User: The target is a transposase putative helix-turn-helix domain-containing protein from Actinomycetes: MLTGRRFQVEFTDEQAGYAEQVGAACRAVWNTGLEQRREYRRRGAWMSYGPQAHELAEAKAEQAWLKDVPGHCLQQTLMDLAKACREHGTFAVR

The starting design is an antibody Fv: VH: QVQLVQSGAEVKKPGASVKVSCKASGYTFTLFSHHWVRQAPGQGLEWMGRINLFLDFIKYAPRLQDRVTMTRDTSTSTVYMELSSLRSEDTAVYYCARSFFGSIDYWGQGTTVTVSS VL: DVVMTQSPLSLPVTLGQPASISCKSSQSLVLSDGTNYLNWFQQRPGQSPRRLIYEGSKRDSGVPDRFSGSGSGTDFTLKISRVEAEDVGVYYCMQYIQTPFTFGQGTRLEIK

A model of the two together, with the target as the first chain:
């Protein structure tokens, strides 16, 4: 048995629950952010990463479901969204 | 098309409260923030607060935080602003506005509130 | 609070001539991503404000290309290349980098 190292590979039920929470939060941020970018594009405007990340940081300070999620995970989600929209066009991103 | 339709003009006495409504249409209501901004006669614009519907939080201007309350009714796509302990200097046109990530992009028609003895 | 200072406060302009409005903030409005958190609004007589410019320089949908925004950090400018009669009104800058959001005092544009 690989003691110590094994803790890094196997999750407890609590750790698995937290991983699901983080994944769900990132999917919510992606889906919400994408629909917001689509709304801006329908108007002929372009929403960028900075404003989305700025408002997300404000929300993280105020909302329980976001408070325990690592900020860098949520920020990376918005950066990936911005890249996808830039590379593929906002309406092509799923 | 985006519309923000506000309730009608109000005349109030000092010490009373006023509640102004703002009904949204033409967009997905819960994907945006809504703001209240007021303009006293002949004066500039003053931000009162924001309710963020997609991340579910509220921020008030510190000058008004003891007297202002913002609420929403998602079933009617309506936001509300209530200002209590009214004074004559609260006489203004009250605007609701929508924002995308802090940037206000659409405004309601305004609601005149007159506070006089 | 971030203080926003506009100049001039009154701007009489001859039809067809350019106009320029300055807005200065007491703090930088740019974050490390390069975004400037500044709006410009137009308020025609008796009407609600209308967004002209967002992020300091991006023209809103339906805004004529004679309007342009420039600047970064603490100094911003709204320009109208050729003023038309419909441009009469009050122009406001607004910072949205931090709460409370704050506006400049307004610049009244009038035709002379």
């Amino acid at each position: 048995m690989l003691t110590g190292r094994r803790f890094q590979v196997e999750f407890t039920d609590e750790q698995a629950g937290y991983a699901e929470q983080v994944g769900a939060a990132c999917r919510a941020v992606w889906n919400t952010g994408l629909e917001q970018r689509r709304e801006y594009r329908r108007r002929g405007a372009w929403m960028s990463y900075g404003p989305q990340a700025h408002e997300l940081a404000e929300a993280k300070a105020e909302q329980a479901w976001l408070k325990d999620v690592p900020g860098h995970c949520l920020q990376q989600t918005l950066m990936d969204l911005a890249k996808a929209c830039r590379e593929h066009g906002t309406f092509a991103v799923r | 098309q985006v519309q923000l339709v506000q309730s009608g003009a109000e005349v109030k006495k000092p010490g009373a409260s006023v509640k102004v409504s703002c009904k949204a249409s033409g967009y997905t209501f819960t994907l945006f923030s809504h703001h209240w901004v007021r303009q006293a006669p002949g004066q500039g614009l003053e931000w009162m607060g924001r309710i963020n519907l997609f991340l579910d939080f509220i921020k008030y201007a510190p000058r008004l935080q003891d007297r202002v309350t913002m609420t929403r009714d998602t079933s009617t796509s309506t936001v509300y602003m209530e200002l209590s302990s009214l004074r004559s200097e609260d006489t203004a046109v009250y605007y609701c506005a929508r924002s995308f990530f802090g940037s206000i992009d659409y405004w309601g028609q305004g609601t005149t509130v007159t506070v006089s003895s | 609070d971030v203080v926003m200072t506009q100049s001039p406060l009154s701007l009489p302009v001859t039809l067809g001539q350019p106009a320029s409005i300055s807005c200065k903030s007491s703090q930088s409005l740019v974050l490390s991503d390069g975004t400037n958190y500044l709006n410009w609004f137009q308020q025609r007589p008796g009407q609600s404000p209308r967004r002209l410019i967002y992020e300091g320089s991006k023209r809103d949908s339906g805004v004529p290309d004679r309007f342009s925004g420039s600047g970064s950090g603490t100094d911003f400018t709204l320009k109208i290349s050729r003023v038309e009669a419909e441009d009469v009104g009050v122009y406001y800058c607004m910072q949205y980098i931090q709460t409370p959001f704050t506006f400049g005092q307004g610049t009244r544009l009038e035709i002379k």

How does it sit?

Expert: It lies mostly against helices. The heavy chain (HC) covers target Thr32 to Arg43 and Glu55 to Gln63, forming salt bridges with Glu39, Arg43 and Glu58. The light chain (LC) meets the stretch from target Tyr40 to His54. Numbering is sequential along each chain, without an antibody scheme. All structures and binding effects here are computed, not measured.

User: HC Phe57 rests against target Glu58, Ala59 and Glu62. What does tyrosine in its place do?

Expert: It gives a predicted loss against the starting design, our incumbent. The mutant has no reliable pose, but perhaps the added hydroxyl is hard to accommodate there.

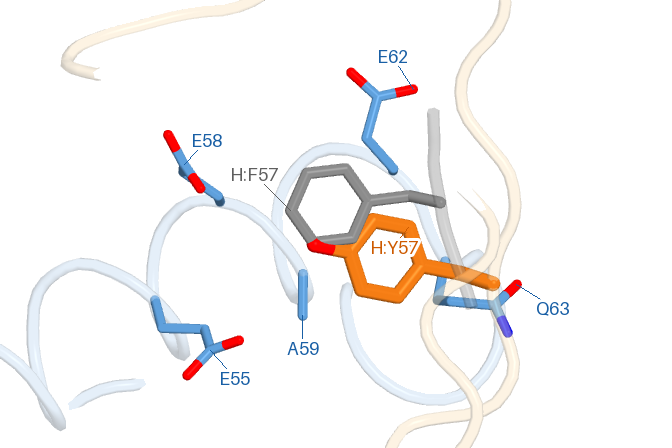
Tyrosine (orange) in place of HC Phe57 (gray), with target residues including Glu58, Ala59 and Glu62 in blue. Throughout, dashed lines are the polar contacts of just the one model drawn; the text goes by what most predictions agree on, which may be fewer bonds.

User: And asparagine in place of HC Arg50, which forms the salt bridge with target Glu58?

Expert: Predicted affinity decreases. The pose is uncertain, but a short, neutral side chain cannot keep that charge pair, which is the likely cost.

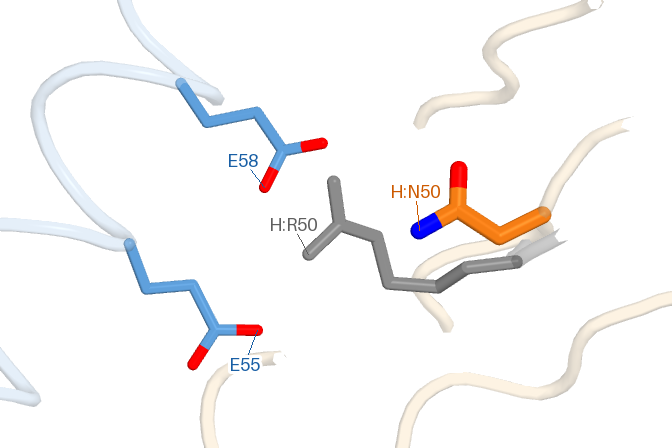
Asparagine in place of HC Arg50, with target Glu55 and Glu58.

User: LC Leu31 leans on target His54. What about tyrosine there?

Expert: Predicted affinity is about level, so the incumbent stays. Tyrosine also meets His54, while LC Thr35 and LC Tyr54 each lose a contact. The larger ring seems to offer no net benefit.

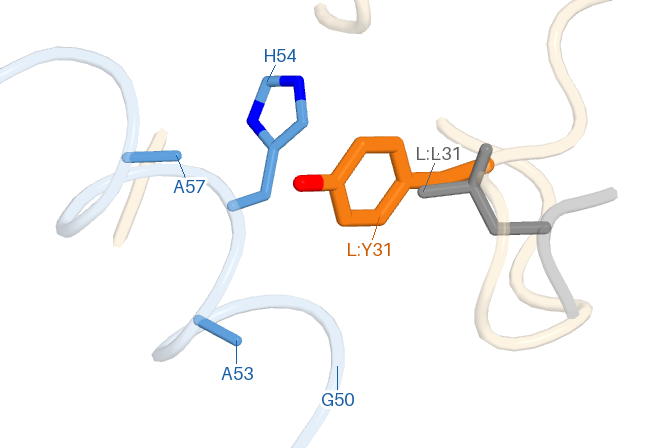
Tyrosine in place of LC Leu31, with target Gly50 and His54.

User: What about phenylalanine in place of HC Ser33, a hydrogen-bond partner of target Glu55?

Expert: This mutant is expected to be a weaker binder and cannot be placed with confidence. A bulky ring with no hydroxyl probably suits that carboxylate poorly.

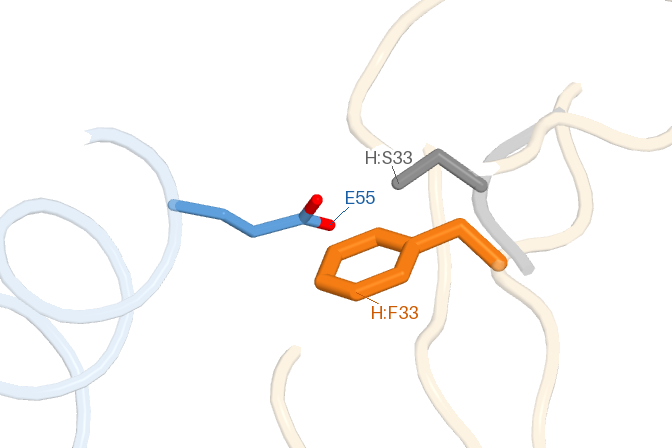
Phenylalanine in place of HC Ser33, with target Glu55.

User: Back at target Glu58, Ala59 and Glu62, how does methionine in place of HC Phe57 fare?

Expert: It is a poorer predicted binder, with no dependable pose. A flexible chain may cover this helix less well than a flat ring.

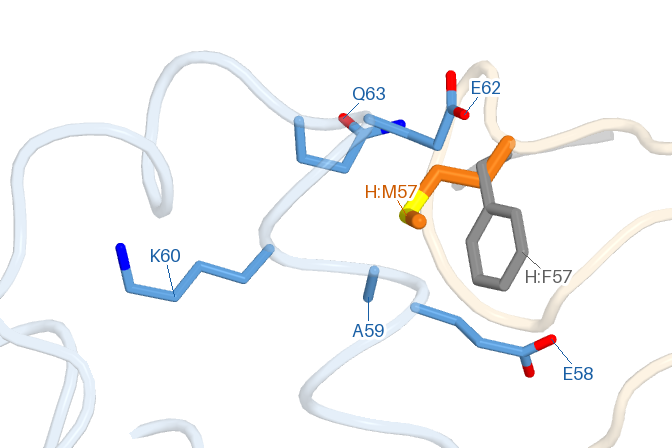
Methionine in place of HC Phe57, overlaid on the earlier design's pose, with target Glu58, Ala59 and Glu62.

User: Suppose leucine in place of that same HC Phe57 comes with aspartate in place of LC Thr35, which touches target Pro51?

Expert: The pair brings a predicted loss and an unresolved pose. Neither mutation can be blamed alone, though the result fits the other replacements of HC Phe57.

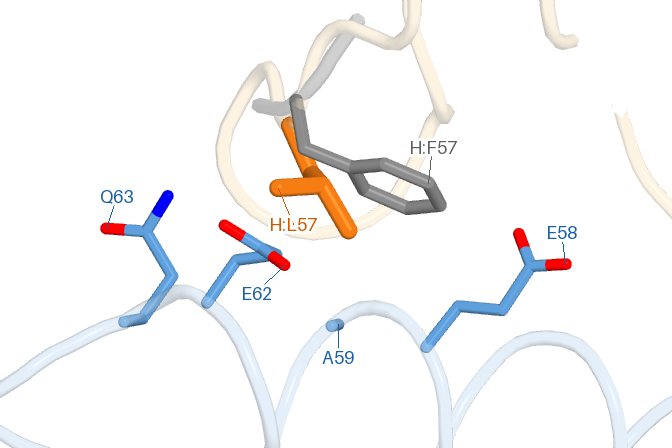
Leucine in place of HC Phe57, with target Glu58, Ala59 and Glu62.

User: HC Tyr106 lies against target Arg43. What happens with tryptophan?

Expert: Predicted binding hardly changes, and tyrosine stays. Tryptophan makes no consistent target contact, suggesting that this packing contributes little.

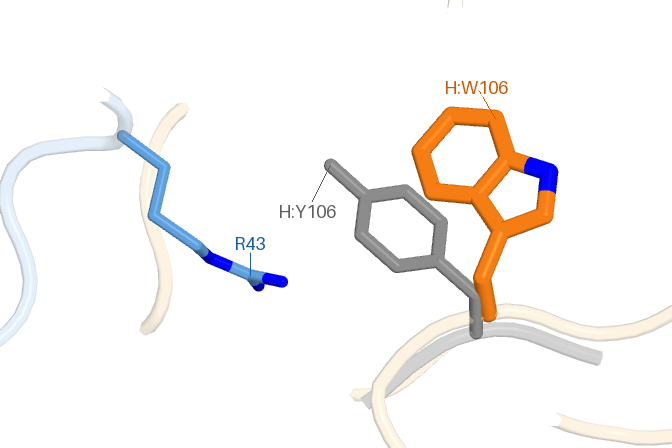
Tryptophan in place of HC Tyr106, with target Arg43.

User: Take leucine in place of HC Phe100, which contacts target Gln36, Tyr40 and Met47, plus arginine in place of LC Thr99, which grazes target Glu58.

Expert: Predicted affinity increases, and this mutant becomes the incumbent. Leucine keeps Gln36 and Tyr40, and arginine forms a salt bridge with Glu58, although HC Ser33 and HC Asn52 lose their hydrogen bonds to target Glu55. An easier fit or the new charge pair could be responsible; this comparison cannot separate them.

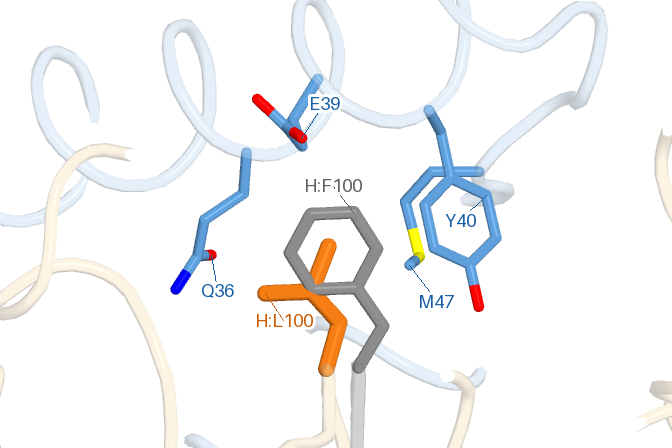
Leucine in place of HC Phe100, with target Gln36, Tyr40 and Met47.

User: HC Leu31 now touches target Glu35 and Gln36, with a backbone hydrogen bond to the latter. What about glutamine there?

Expert: The predicted loss is large, and no pose is trustworthy. Leucine may be covering the nonpolar stems of these polar residues, a job an amide would do poorly.

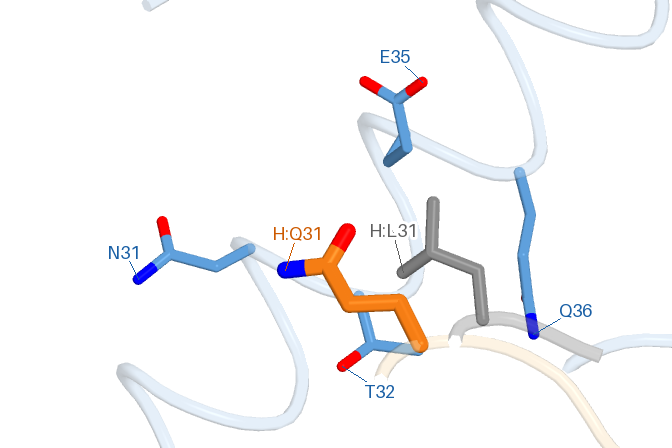
Glutamine in place of HC Leu31, with target Thr32, Glu35 and Gln36.

User: And isoleucine in place of LC Ser61, which hydrogen-bonds to the backbone of target Arg43?

Expert: It is expected to bind about as well and is not kept. Packing against Arg43 replaces the hydrogen bond, and HC Asn52 and HC Phe54 regain contact with target Glu55, apparently an even trade.

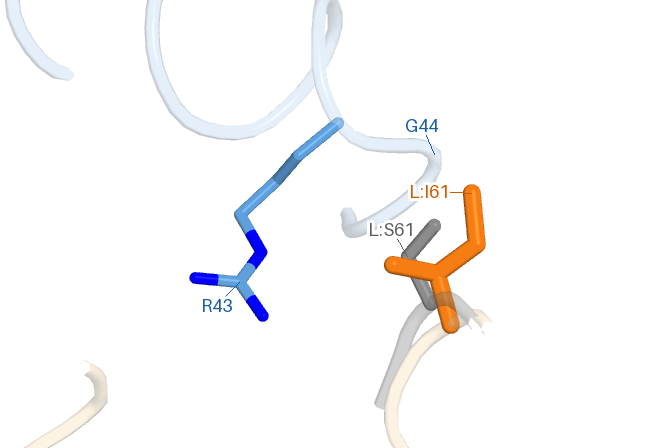
Isoleucine in place of LC Ser61, with target Arg43 and Gly44.

User: HC Ser103 brushes target Tyr40, while LC Tyr54, in the framework, meets target Tyr40 and Ala45 and hydrogen-bonds to the Trp46 backbone. What about leucine in place of the serine and valine in place of LC Tyr54?

Expert: That makes a poorer predicted binder whose placement is unclear. Valine lacks tyrosine's reach and hydroxyl, and leucine might crowd Tyr40; either could matter.

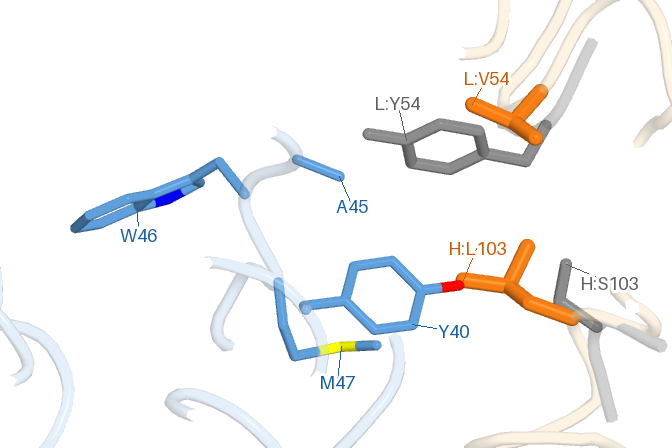
Leucine in place of HC Ser103 and valine in place of LC Tyr54, with target Tyr40, Ala45 and Trp46.

User: What if phenylalanine returns in place of HC Leu100, against target Gln36 and Tyr40?

Expert: Predicted affinity decreases sharply, leaving no reliable pose. This isolates HC position 100: at least alongside LC Arg99, leucine is much preferred, possibly because the ring is harder to fit.

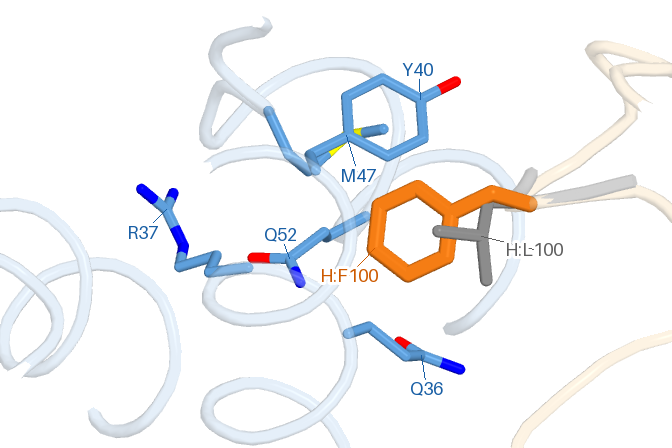
Phenylalanine in place of HC Leu100, with target Gln36, Tyr40 and Met47.

User: HC Asp105 forms a salt bridge with target Arg43. How does tyrosine there compare?

Expert: The prediction is essentially unchanged, so aspartate remains. Tyrosine lies against target Tyr40 and Arg43, while HC Tyr106 loses its Arg43 contact. The new packing, with contacts regained at target Glu55, may offset the missing charge pair.

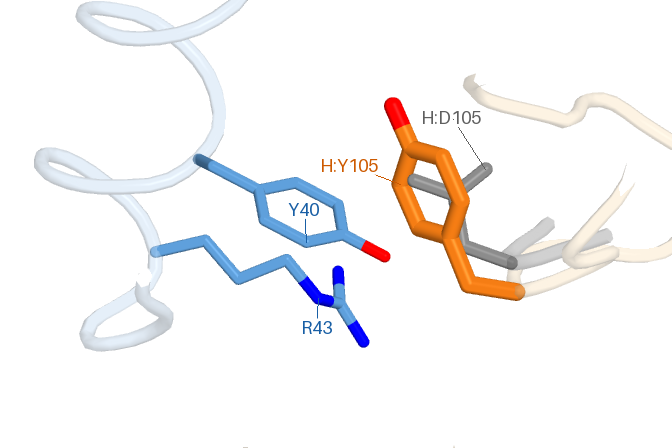
Tyrosine in place of HC Asp105, with target Tyr40 and Arg43.

User: What about tyrosine in place of HC Leu55, which touches target Ala59 and makes a backbone hydrogen bond to Gln63?

Expert: A large predicted gain makes this the incumbent. Tyrosine keeps both contacts and also reaches target Glu55, Leu56, Trp65 and Leu66, while HC Asn52 recovers its hydrogen bond to Glu55. The ring probably fills a largely hydrophobic recess that leucine only partly occupies.

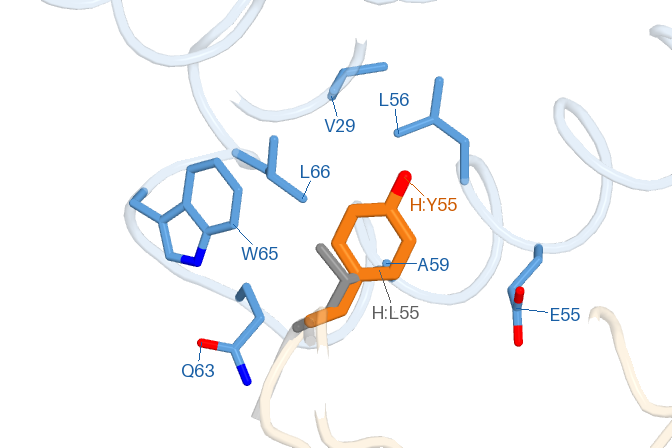
Tyrosine in place of HC Leu55, with target Leu56, Ala59, Trp65 and Leu66.

User: And leucine in place of LC Thr35, which now only skims target Pro51?

Expert: Predicted affinity holds steady, and threonine stays. Leucine does settle against Pro51, but that small patch seems to add little.

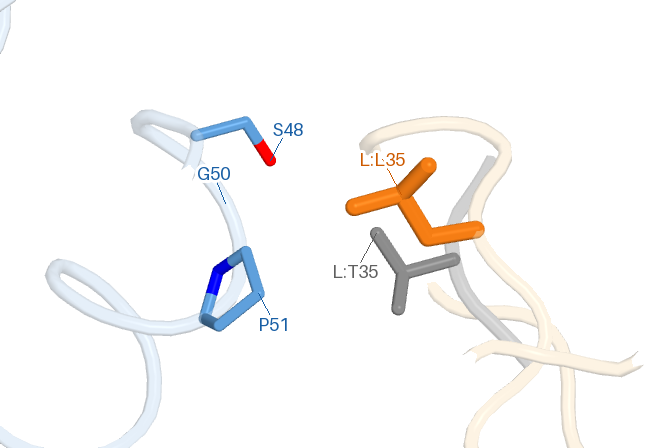
Leucine in place of LC Thr35, with target Ser48, Gly50 and Pro51.

User: HC Phe101 contacts target Gln36, Met47, Pro51, Gln52 and Glu55, and LC Arg99 now pairs with target Glu58 and Glu62. What about leucine in place of Phe101 with threonine in place of Arg99?

Expert: This mutant is expected to be a stronger binder and takes over as incumbent. Leucine keeps the same neighbours, without the backbone hydrogen bond to Glu55. The arginine's salt bridges go, as do some hydrogen bonds elsewhere, while HC Leu100 gains target Glu39 and HC Phe57 gains target Gln63. Better seating may outweigh those losses, though neither mutation can be credited alone.

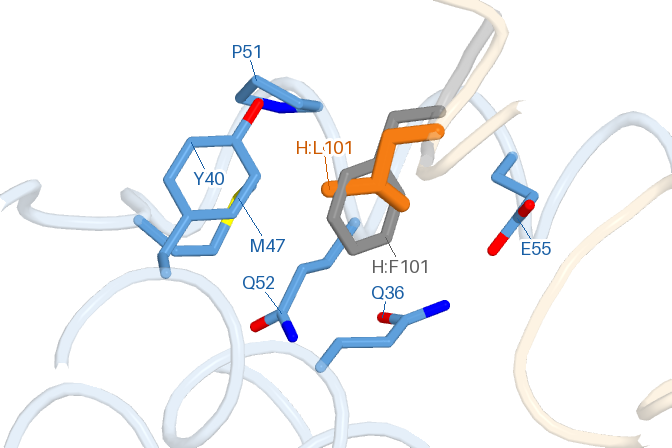
Leucine in place of HC Phe101, with target Gln36, Met47, Pro51 and Glu55.

User: HC Phe32 rests on target Glu39. What does isoleucine do there?

Expert: It yields a predicted loss. Isoleucine has no lasting contact with the target, probably because the shorter, branched side chain falls short of Glu39.

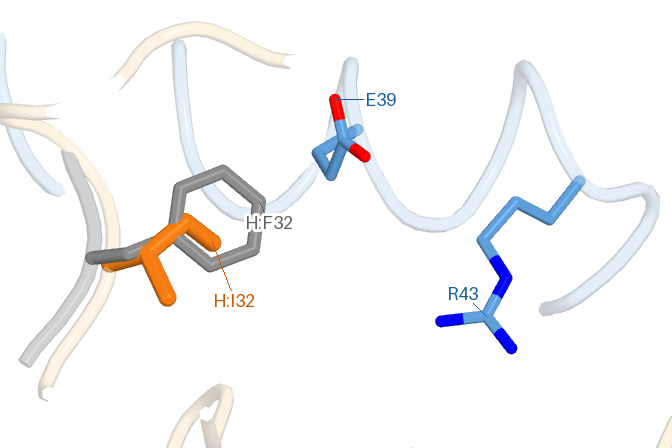
Isoleucine in place of HC Phe32, with target Glu39 and Arg43.

User: And proline in place of HC Phe54, which lies against target Thr32?

Expert: It is a better predicted binder and becomes the incumbent. Proline only grazes target Thr32 and Gln36, so its own contacts do not explain the result. However, HC Tyr55 now reaches Thr32, suggesting that proline makes room for it or favorably shapes the loop.

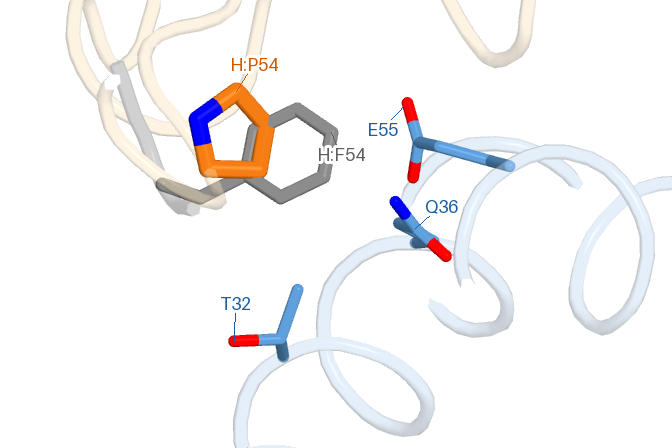
Proline in place of HC Phe54, with target Thr32, Gln36 and Glu55.

User: Which design comes out best overall?

Expert: The best predicted binder is that incumbent: VH: QVQLVQSGAEVKKPGASVKVSCKASGYTFTLFSHHWVRQAPGQGLEWMGRINLPYDFIKYAPRLQDRVTMTRDTSTSTVYMELSSLRSEDTAVYYCARSLLGSIDYWGQGTTVTVSS VL: DVVMTQSPLSLPVTLGQPASISCKSSQSLVLSDGTNYLNWFQQRPGQSPRRLIYEGSKRDSGVPDRFSGSGSGTDFTLKISRVEAEDVGVYYCMQYIQTPFTFGQGTRLEIK

It carries HC Pro54, Tyr55, Leu100 and Leu101 with the starting LC. Its modelled interface is confident, and it is expected to be a far stronger binder than the starting design.

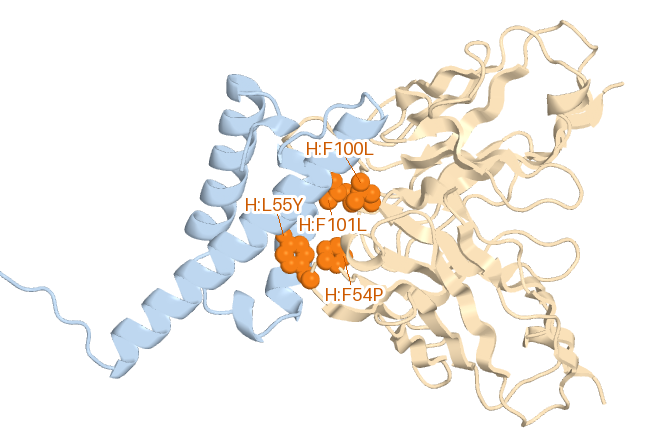
The final complex, with the target pale blue, the binder pale orange and side chains that differ from the start as orange spheres.

User: So what does this target want from a binder?

Expert: The predictions favor well-fitted hydrophobic packing from the HC. The clearest preference is tyrosine at HC 55, reaching target Leu56, Trp65 and Leu66, with proline beside it at HC 54. Leucines at HC 100 and 101 suit the surface around target Gln36, Tyr40 and Met47, though the evidence for 101 comes from a paired mutation.

They also favor keeping HC Leu31 against target Glu35 and Gln36, HC Phe32 on target Glu39, HC Phe57 over target Ala59, and the positive charge of HC Arg50 opposite target Glu58.

They disfavor a polar amide at HC 31, isoleucine at HC 32, a bulky ring at HC 33, tyrosine or methionine at HC 57, and leucine at HC 103 combined with valine at LC 54. Larger side chains at HC 105 and 106 or LC 31, 35 and 61 make little predicted difference, so added bulk seems to pay mainly where the target has a hydrophobic recess to fill.